The starting design is a 119-residue nanobody modelled against a helical patch of the type I-E CRISPR-associated protein Cse2/CasB from Alphaproteobacteria. Every structure and binding outcome described here is computed rather than measured.

Target sequence: MPSSQQADNPGVIALRAAGEIGRLGTGELAELRRARVLAEIPAYWRVTVRAGVPETEDWQAILRIFSILTPRGAPEERKPLHDKARPWGAVLCDGGDLGWRAEGETPKPRLLSEARLAQLLAARGAMRRTLMIRAARMLAATRNPGDGVNVAQIAWSLIAPDRPEIIARDYYHRLDRPTRTVNEETPANG

Starting nanobody sequence: EVQLVESGGGLVQPGGSLRLSCAASGRLSDYKFIGWFRQAPGQEREFVALILMASSKTDYSDSAKGRFTISRDNAKNTVYLQMNSLKPEDTGVYFCAARARSNRNGYYWGQGTQVTVSS

Predicted starting complex, target first:
Amino acid sequence: MPSSQQADNPGVIALRAAGEIGRLGTGELAELRRARVLAEIPAYWRVTVRAGVPETEDWQAILRIFSILTPRGAPEERKPLHDKARPWGAVLCDGGDLGWRAEGETPKPRLLSEARLAQLLAARGAMRRTLMIRAARMLAATRNPGDGVNVAQIAWSLIAPDRPEIIARDYYHRLDRPTRTVNEETPANG
Amino acid sequence: EVQLVESGGGLVQPGGSLRLSCAASGRLSDYKFIGWFRQAPGQEREFVALILMASSKTDYSDSAKGRFTISRDNAKNTVYLQMNSLKPEDTGVYFCAARARSNRNGYYWGQGTQVTVSS
């Protein structure tokens, strides 16, 4: 075995890490959620070794976000956190609410305002990690437990922050597509 | 530079005991954690136990709880895995793994020691 472990693709590492965190017992998950320093929690090291997670501040923030977003409850009852059909940008708009929309012109607040989104996407380093964690806490407070999110995009947002257009595109795509039209079928007719 | 040498493996009957040793280079305080993983043929390497060097907090897999104990001897720079009530499903190569406190990235692994529990 080499003396250092390196995975090439942050998305693959993220999927593994989200899976490992999802299999933690309720006590272990609670410890990760409230820890001031993740490295003081033994389960953190079990996750990092199993998933091949690099020891960087960005990855510590990513694992904290996954711990915040992983549903409470017994691991056998949890739905997987990762859902490729729920882009990070979209959930920053709709707060994880698939039924989110401004029906009848009574708009619900977005999870992040456009100004807050711009602030997040421009931020780098410690500030970006702080704003990403804050967004995760806001998301966890508003979404249904068990609704997923694309965890690879969360990881990429911290590892490669210079690609903000993907998040912005998904955010505005969601903003422009109200859920109301999903419930109204248009027959192919005939 | 970081070296981990496992020893103490062998052949044992079900219900028996073994003590594995992981001799680490330098001092144990130079590490963030030291732990044990195992691999049966054709299987992925699985977590068994680990101990944090700063706090001595431990973690065990479900299969190890109640049967295995991880411990340390700072004077000998060695971490032990006491394995009691061994079962055939504990058979495999046991690897010591560690993370150094230094700026070096990655995880260090020993060469492994074979444990065989034969009925």

Numbering is sequential along each chain, not by an antibody scheme. The binder's Phe33 (CDR1), Leu50 and Leu52 (CDR2) gather around target Trp45, while its Phe37 and Trp109 (framework) and Tyr107 (CDR3) meet target Val49. Binder Lys32 and Arg99 form salt bridges with target Glu55, and binder Asp59 forms one with target Arg46. Each variant edits the baseline, the best binder so far.

## Variant 1: positions 59 and 106

If the binder takes on Asp59 to Glu and Gly106 to Val, its engagement with the target will likely be severely impaired. No reliable pose emerges. Gly106 has no stable contact, whereas Asp59 rests on target Pro42, near Arg46 and the like-charged Glu28. A longer acid may fit poorly there, but the edits cannot be separated.

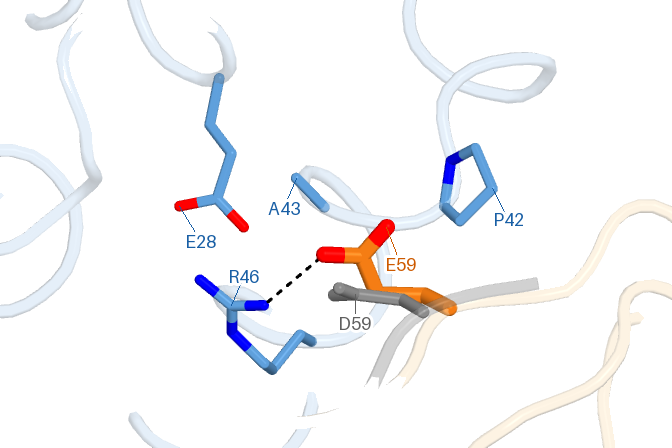
Asp59 to Glu near target Glu28, Pro42 and Arg46, with the old side chain gray, the new one orange and target residues blue. Dashes in these pictures mark polar contacts in a single prediction; the text follows the consensus of the predictions, so the two can differ.

## Variant 2: positions 33 and 107

Applied together, Phe33 to Asp and Tyr107 to Gly are predicted to be highly detrimental to binding. The pose becomes uncertain. Both rings lie against target Val49, and Phe33 also meets Trp45, so the pair plausibly trades nonpolar cover for a charge and a gap.

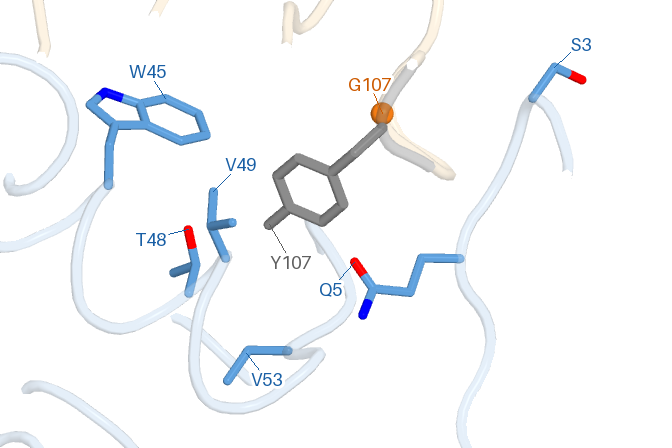
Tyr107 to Gly, laid onto the baseline pose, near target Thr48, Val49 and Val53.

## Variant 3: position 33

The Phe33 to Met form is expected to grip the target about as tightly as the baseline. Methionine keeps the contacts with target Trp45 and Val49, suggesting that nonpolar bulk suffices without a ring. The edit is not kept.

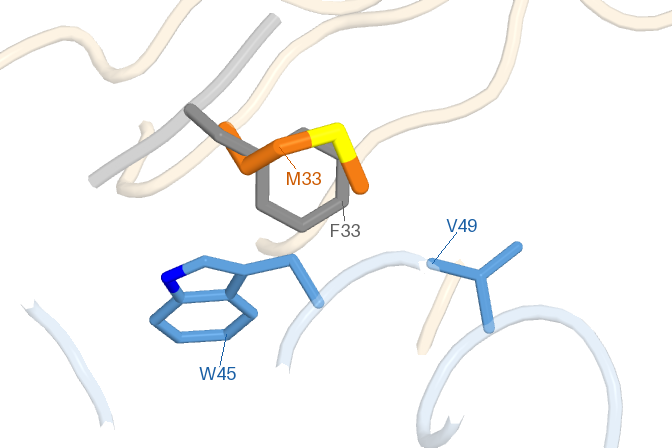
Phe33 to Met beside target Trp45 and Val49.

## Variant 4: position 106

The predicted effect of Gly106 to Tyr on affinity is beneficial. Where glycine has no lasting contact, tyrosine grazes Ser4 and Gln5 near the target's N-terminus, and binder Arg104 now meets target Glu55. These light contacts may extend the interface or settle CDR3. This variant becomes the baseline.

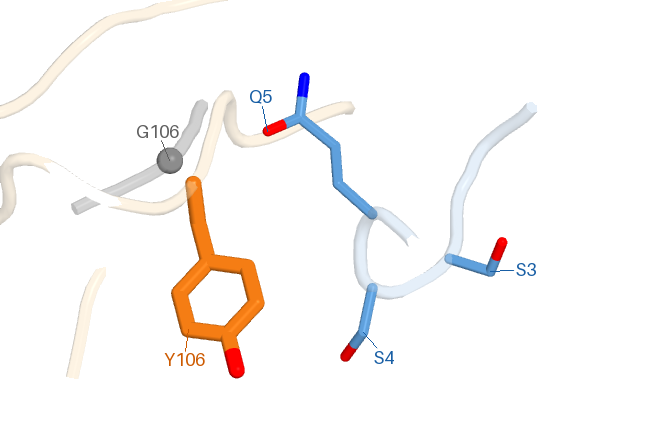
Gly106 to Tyr beside target Ser3, Ser4 and Gln5.

## Variant 5: positions 32 and 103

With Lys32 to Tyr and Asn103 to Ser, predicted binding deteriorates. Tyrosine still touches target Trp45 and Glu55 but cannot form lysine's salt bridge, and binder Arg99 also loses its bridge to Glu55. Position 103 stays out of steady contact, so lost charge pairing is the likelier cause. Neither edit is kept.

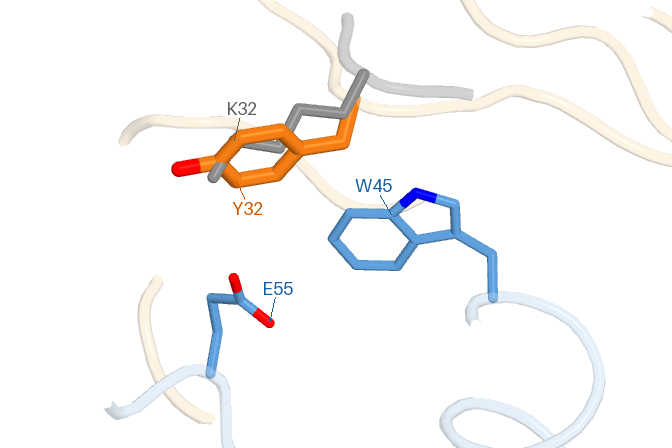
Lys32 to Tyr beside target Trp45 and Glu55.

## Variant 6: position 107

If the binder takes on Tyr107 to Thr, its engagement will likely be preserved. Threonine retains the contact with target Val49 but gives up those with Gln5, Thr48 and Val53, hydrogen bonds included. Binder Asn105 gains a hydrogen bond to the backbone of target Glu55, perhaps compensating. The ring appears dispensable, though the baseline stands.

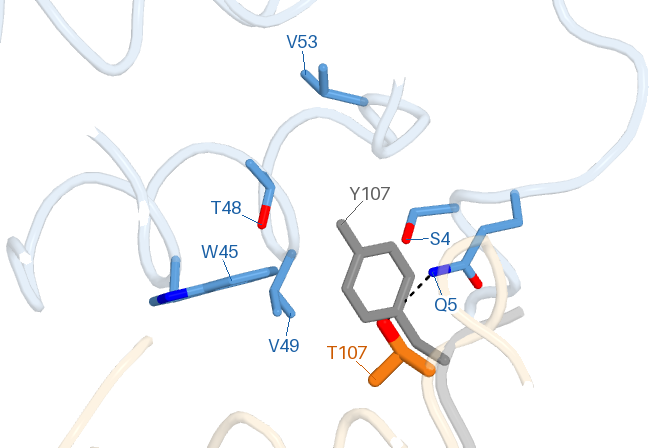
Tyr107 to Thr near target Gln5, Thr48, Val49 and Val53.

## Variant 7: position 59

Applied alone, Asp59 to Ile is predicted to be very damaging to binding. No dependable pose remains. Isoleucine would remove any repulsion from target Glu28, but it cannot pair with Arg46, and its branching may crowd Pro42. The aspartate's salt bridge is absent from this baseline's model, so charge may be only part of the explanation.

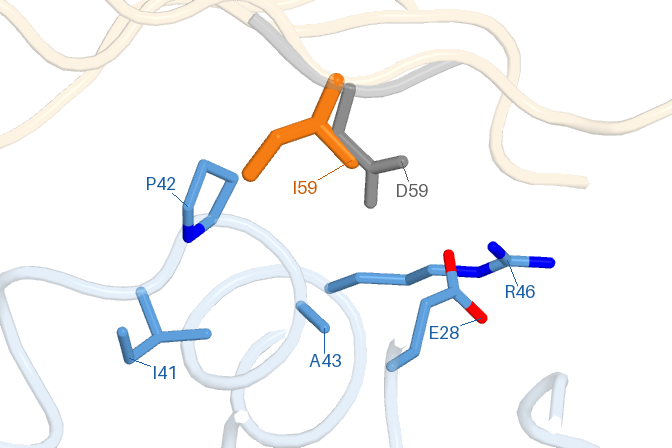
Asp59 to Ile, laid onto the baseline pose, near target Glu28, Pro42 and Arg46.

## Variant 8: positions 59 and 104

The form carrying Asp59 to Tyr and Arg104 to Gln is expected to grip far less tightly. Its placement is unresolved. It puts a bulky ring where aspartate meets target Pro42 and removes a positive charge beside target Glu55. Either could be responsible.

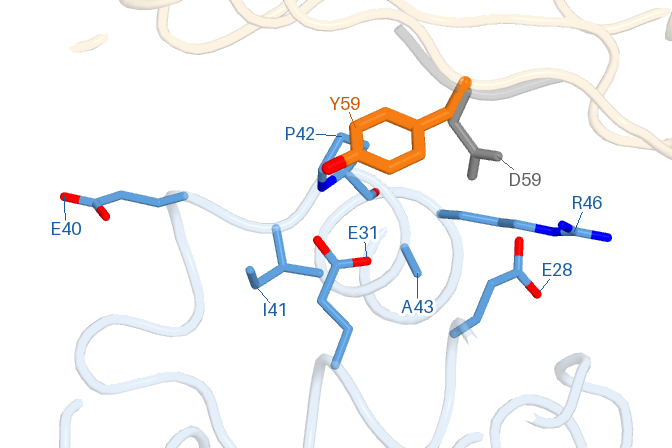
Asp59 to Tyr, laid onto the baseline pose, near target Glu28, Pro42 and Arg46.

## Variant 9: position 52

The predicted effect of Leu52 to Phe on affinity is strongly detrimental. Leucine fits against target Glu40, Pro42 and Trp45, while phenylalanine yields no trustworthy pose. Both are hydrophobic, so size or shape is probably the obstacle.

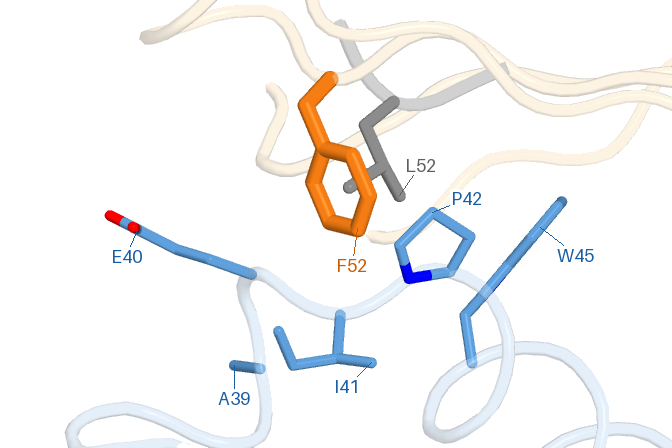
Leu52 to Phe near target Glu40, Pro42 and Trp45.

## Variant 10: positions 104 and 107

With Arg104 to Lys and Tyr107 to Asp, predicted binding improves. Lys104 keeps arginine's contact with target Glu55 and adds a backbone-to-backbone hydrogen bond with it. Asp107 retains only the contact with target Val49. Binder Arg99 exchanges its salt bridge for a hydrogen bond to the backbone of target Val53. Neither edit can be credited alone, and both enter the baseline.

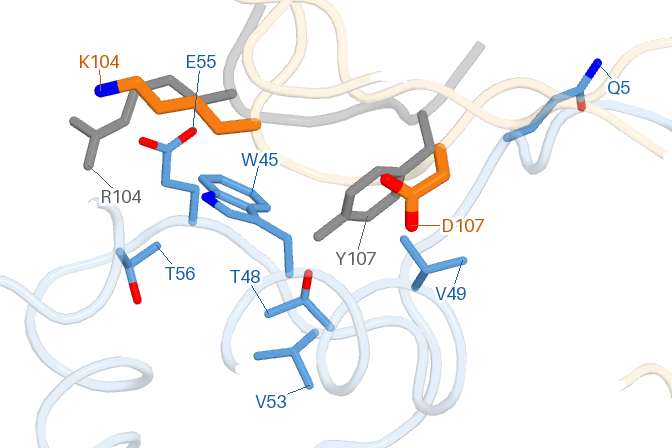
Arg104 to Lys and Tyr107 to Asp near target Val49, Val53 and Glu55.

## Variant 11: position 50

If the binder takes on Leu50 to Trp, its engagement will likely be greatly weakened. The model finds no convincing pose. Leucine sits against target Pro42 and Trp45, where there is probably too little room for an indole ring.

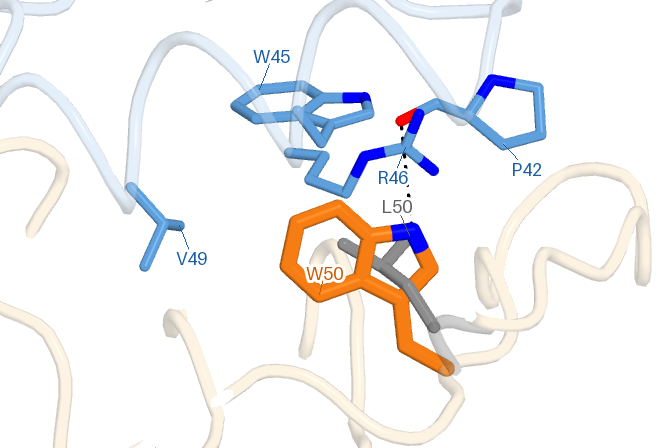
Leu50 to Trp near target Pro42, Trp45 and Arg46.

## Variant 12: positions 33 and 59

Applied together, Phe33 to Pro and Asp59 to Glu are predicted to harm binding severely. The pose is again uncertain. Proline could distort CDR1 and uncover target Trp45 and Val49, while glutamate could misplace the charge that pairs with target Arg46. Glu59 also features in variant 1, but is never tested alone.

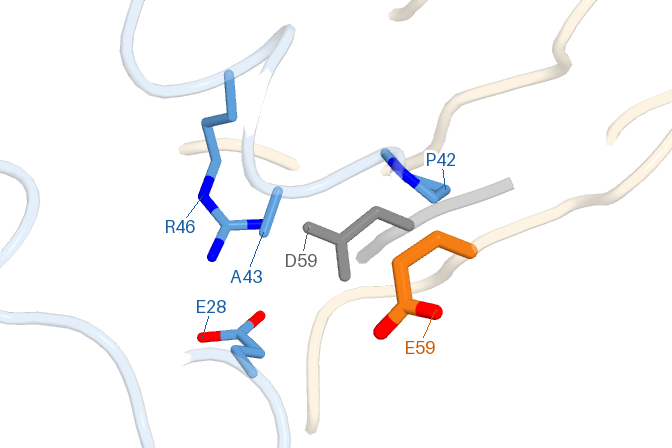
Asp59 to Glu near target Glu28, Pro42, Ala43 and Arg46.

## Variant 13: position 32

The Lys32 to Arg form is expected to grip the target more tightly. Arginine keeps the contact with target Trp45 and the salt bridge to Glu55, and also lies against Glu55, which lysine does not in the preceding baseline. Its broad guanidinium group may suit both neighbours better. This variant becomes the baseline.

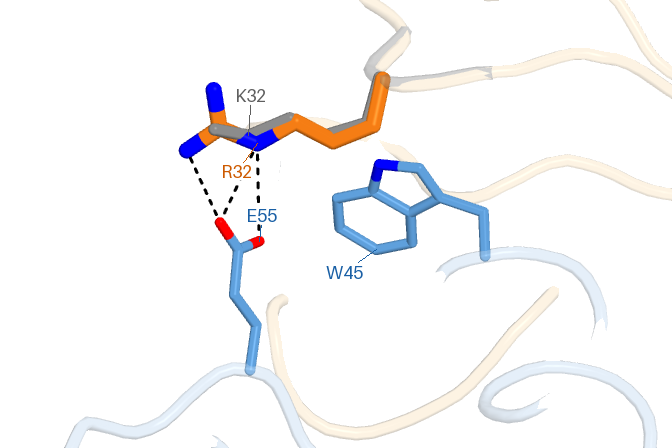
Lys32 to Arg beside target Trp45 and Glu55.

## Variant 14: position 32

The predicted effect of Arg32 to Gln on affinity is detrimental. Glutamine still meets target Trp45, but offers Glu55 a neutral hydrogen bond in place of a salt bridge. Together with variant 5, this suggests that the positive charge matters, and Arg32 stays.

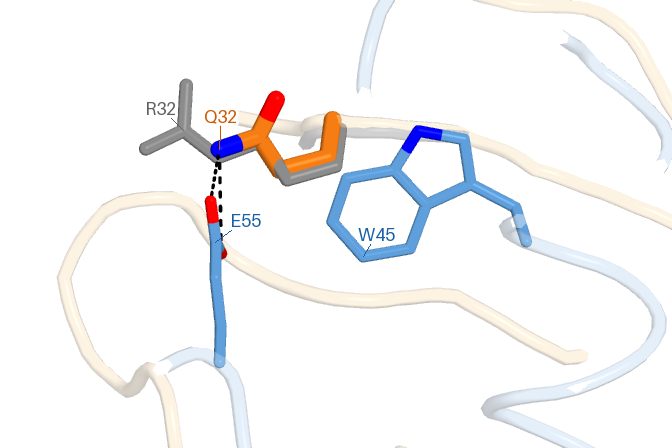
Arg32 to Gln beside target Trp45 and Glu55.

## Variant 15: positions 52 and 58

With Leu52 to Gln and Thr58 to Gly, predicted binding deteriorates sharply. No credible pose is found. Glutamine brings a polar amide to leucine's place against target Pro42 and Trp45. Thr58 only brushes Pro42, but glycine could loosen CDR2, so both edits may contribute.

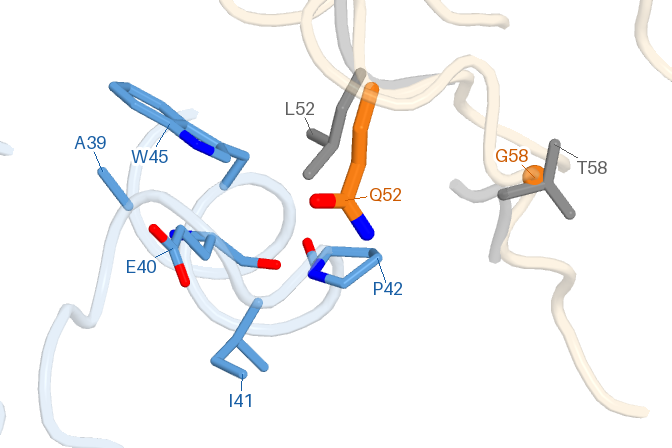
Leu52 to Gln and Thr58 to Gly, laid onto the baseline pose, near target Glu40, Pro42 and Trp45.

## Variant 16: position 107

If the binder takes on Asp107 to Glu, its engagement will likely be impaired. Both acids touch target Val49, so the contacts do not explain the difference. Asp107 is retained.

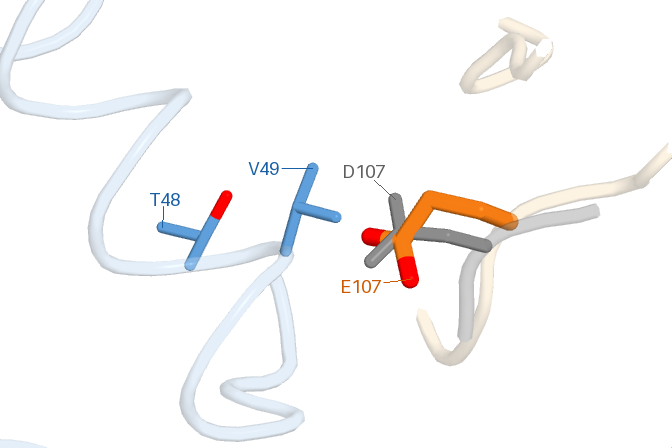
Asp107 to Glu beside target Thr48 and Val49.

## Variant 17: positions 50 and 104

Applied together, Leu50 to Gln and Lys104 to Tyr are predicted to be highly unfavorable for binding. The binder has no well-defined placement. The pair makes the contact with target Trp45 and Arg46 more polar and removes a positive charge beside Glu55, and either change could account for the loss.

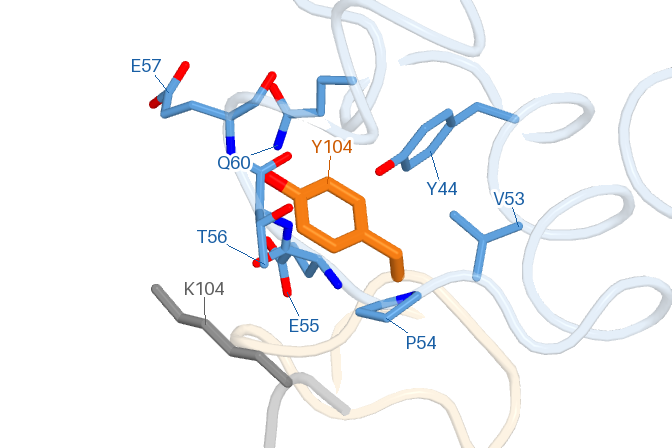
Lys104 to Tyr, laid onto the baseline pose, near target Pro54, Glu55 and Thr56.

## Variant 18: positions 50 and 52

The form carrying Leu50 to Ala and Leu52 to Ser is expected to grip far more weakly. It lacks a reliable pose. Shortening both leucines probably strips much of the nonpolar cover from target Pro42 and Trp45.

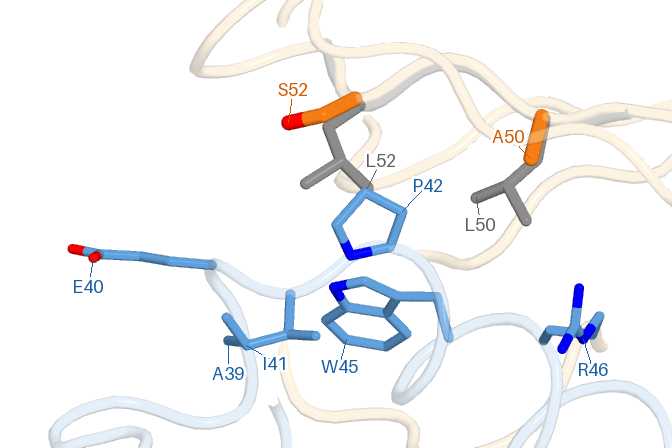
Leu50 to Ala and Leu52 to Ser, laid onto the baseline pose, near target Pro42, Trp45 and Arg46.

## The final design and the target's preferences

The best design is variant 13, which carries Lys32 to Arg, Arg104 to Lys, Gly106 to Tyr and Tyr107 to Asp. It is predicted to bind far better than the starting design, with a confidently modelled interface.

Final nanobody sequence: EVQLVESGGGLVQPGGSLRLSCAASGRLSDYRFIGWFRQAPGQEREFVALILMASSKTDYSDSAKGRFTISRDNAKNTVYLQMNSLKPEDTGVYFCAARARSNKNYDYWGQGTQVTVSS

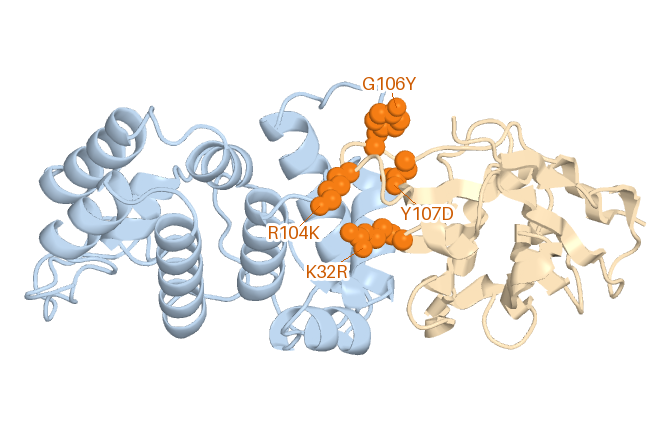
The final complex, with the target pale blue, the binder pale orange and side chains that differ from the start as orange spheres.

The predictions favor a closely fitted nonpolar core over target Pro42, Trp45 and Val49, supplied by leucines at binder positions 50 and 52 and phenylalanine or methionine at 33. Enlarging either leucine is strongly disfavored, as is every paired edit that shrinks one or makes it polar. Binder position 59, facing target Pro42 and Arg46, is best left as aspartate, since every variant replacing it fares far worse in the models.

Around target Glu55, the predictions favor a positive charge at binder position 32, preferably arginine, over a neutral side chain. CDR3 offers more latitude. Tyrosine at 106 is favored for its apparent reach to target Ser4 and Gln5, and Lys104 with Asp107 is favored as a pair. Position 107 needs no ring, but lengthening its aspartate to glutamate is best avoided.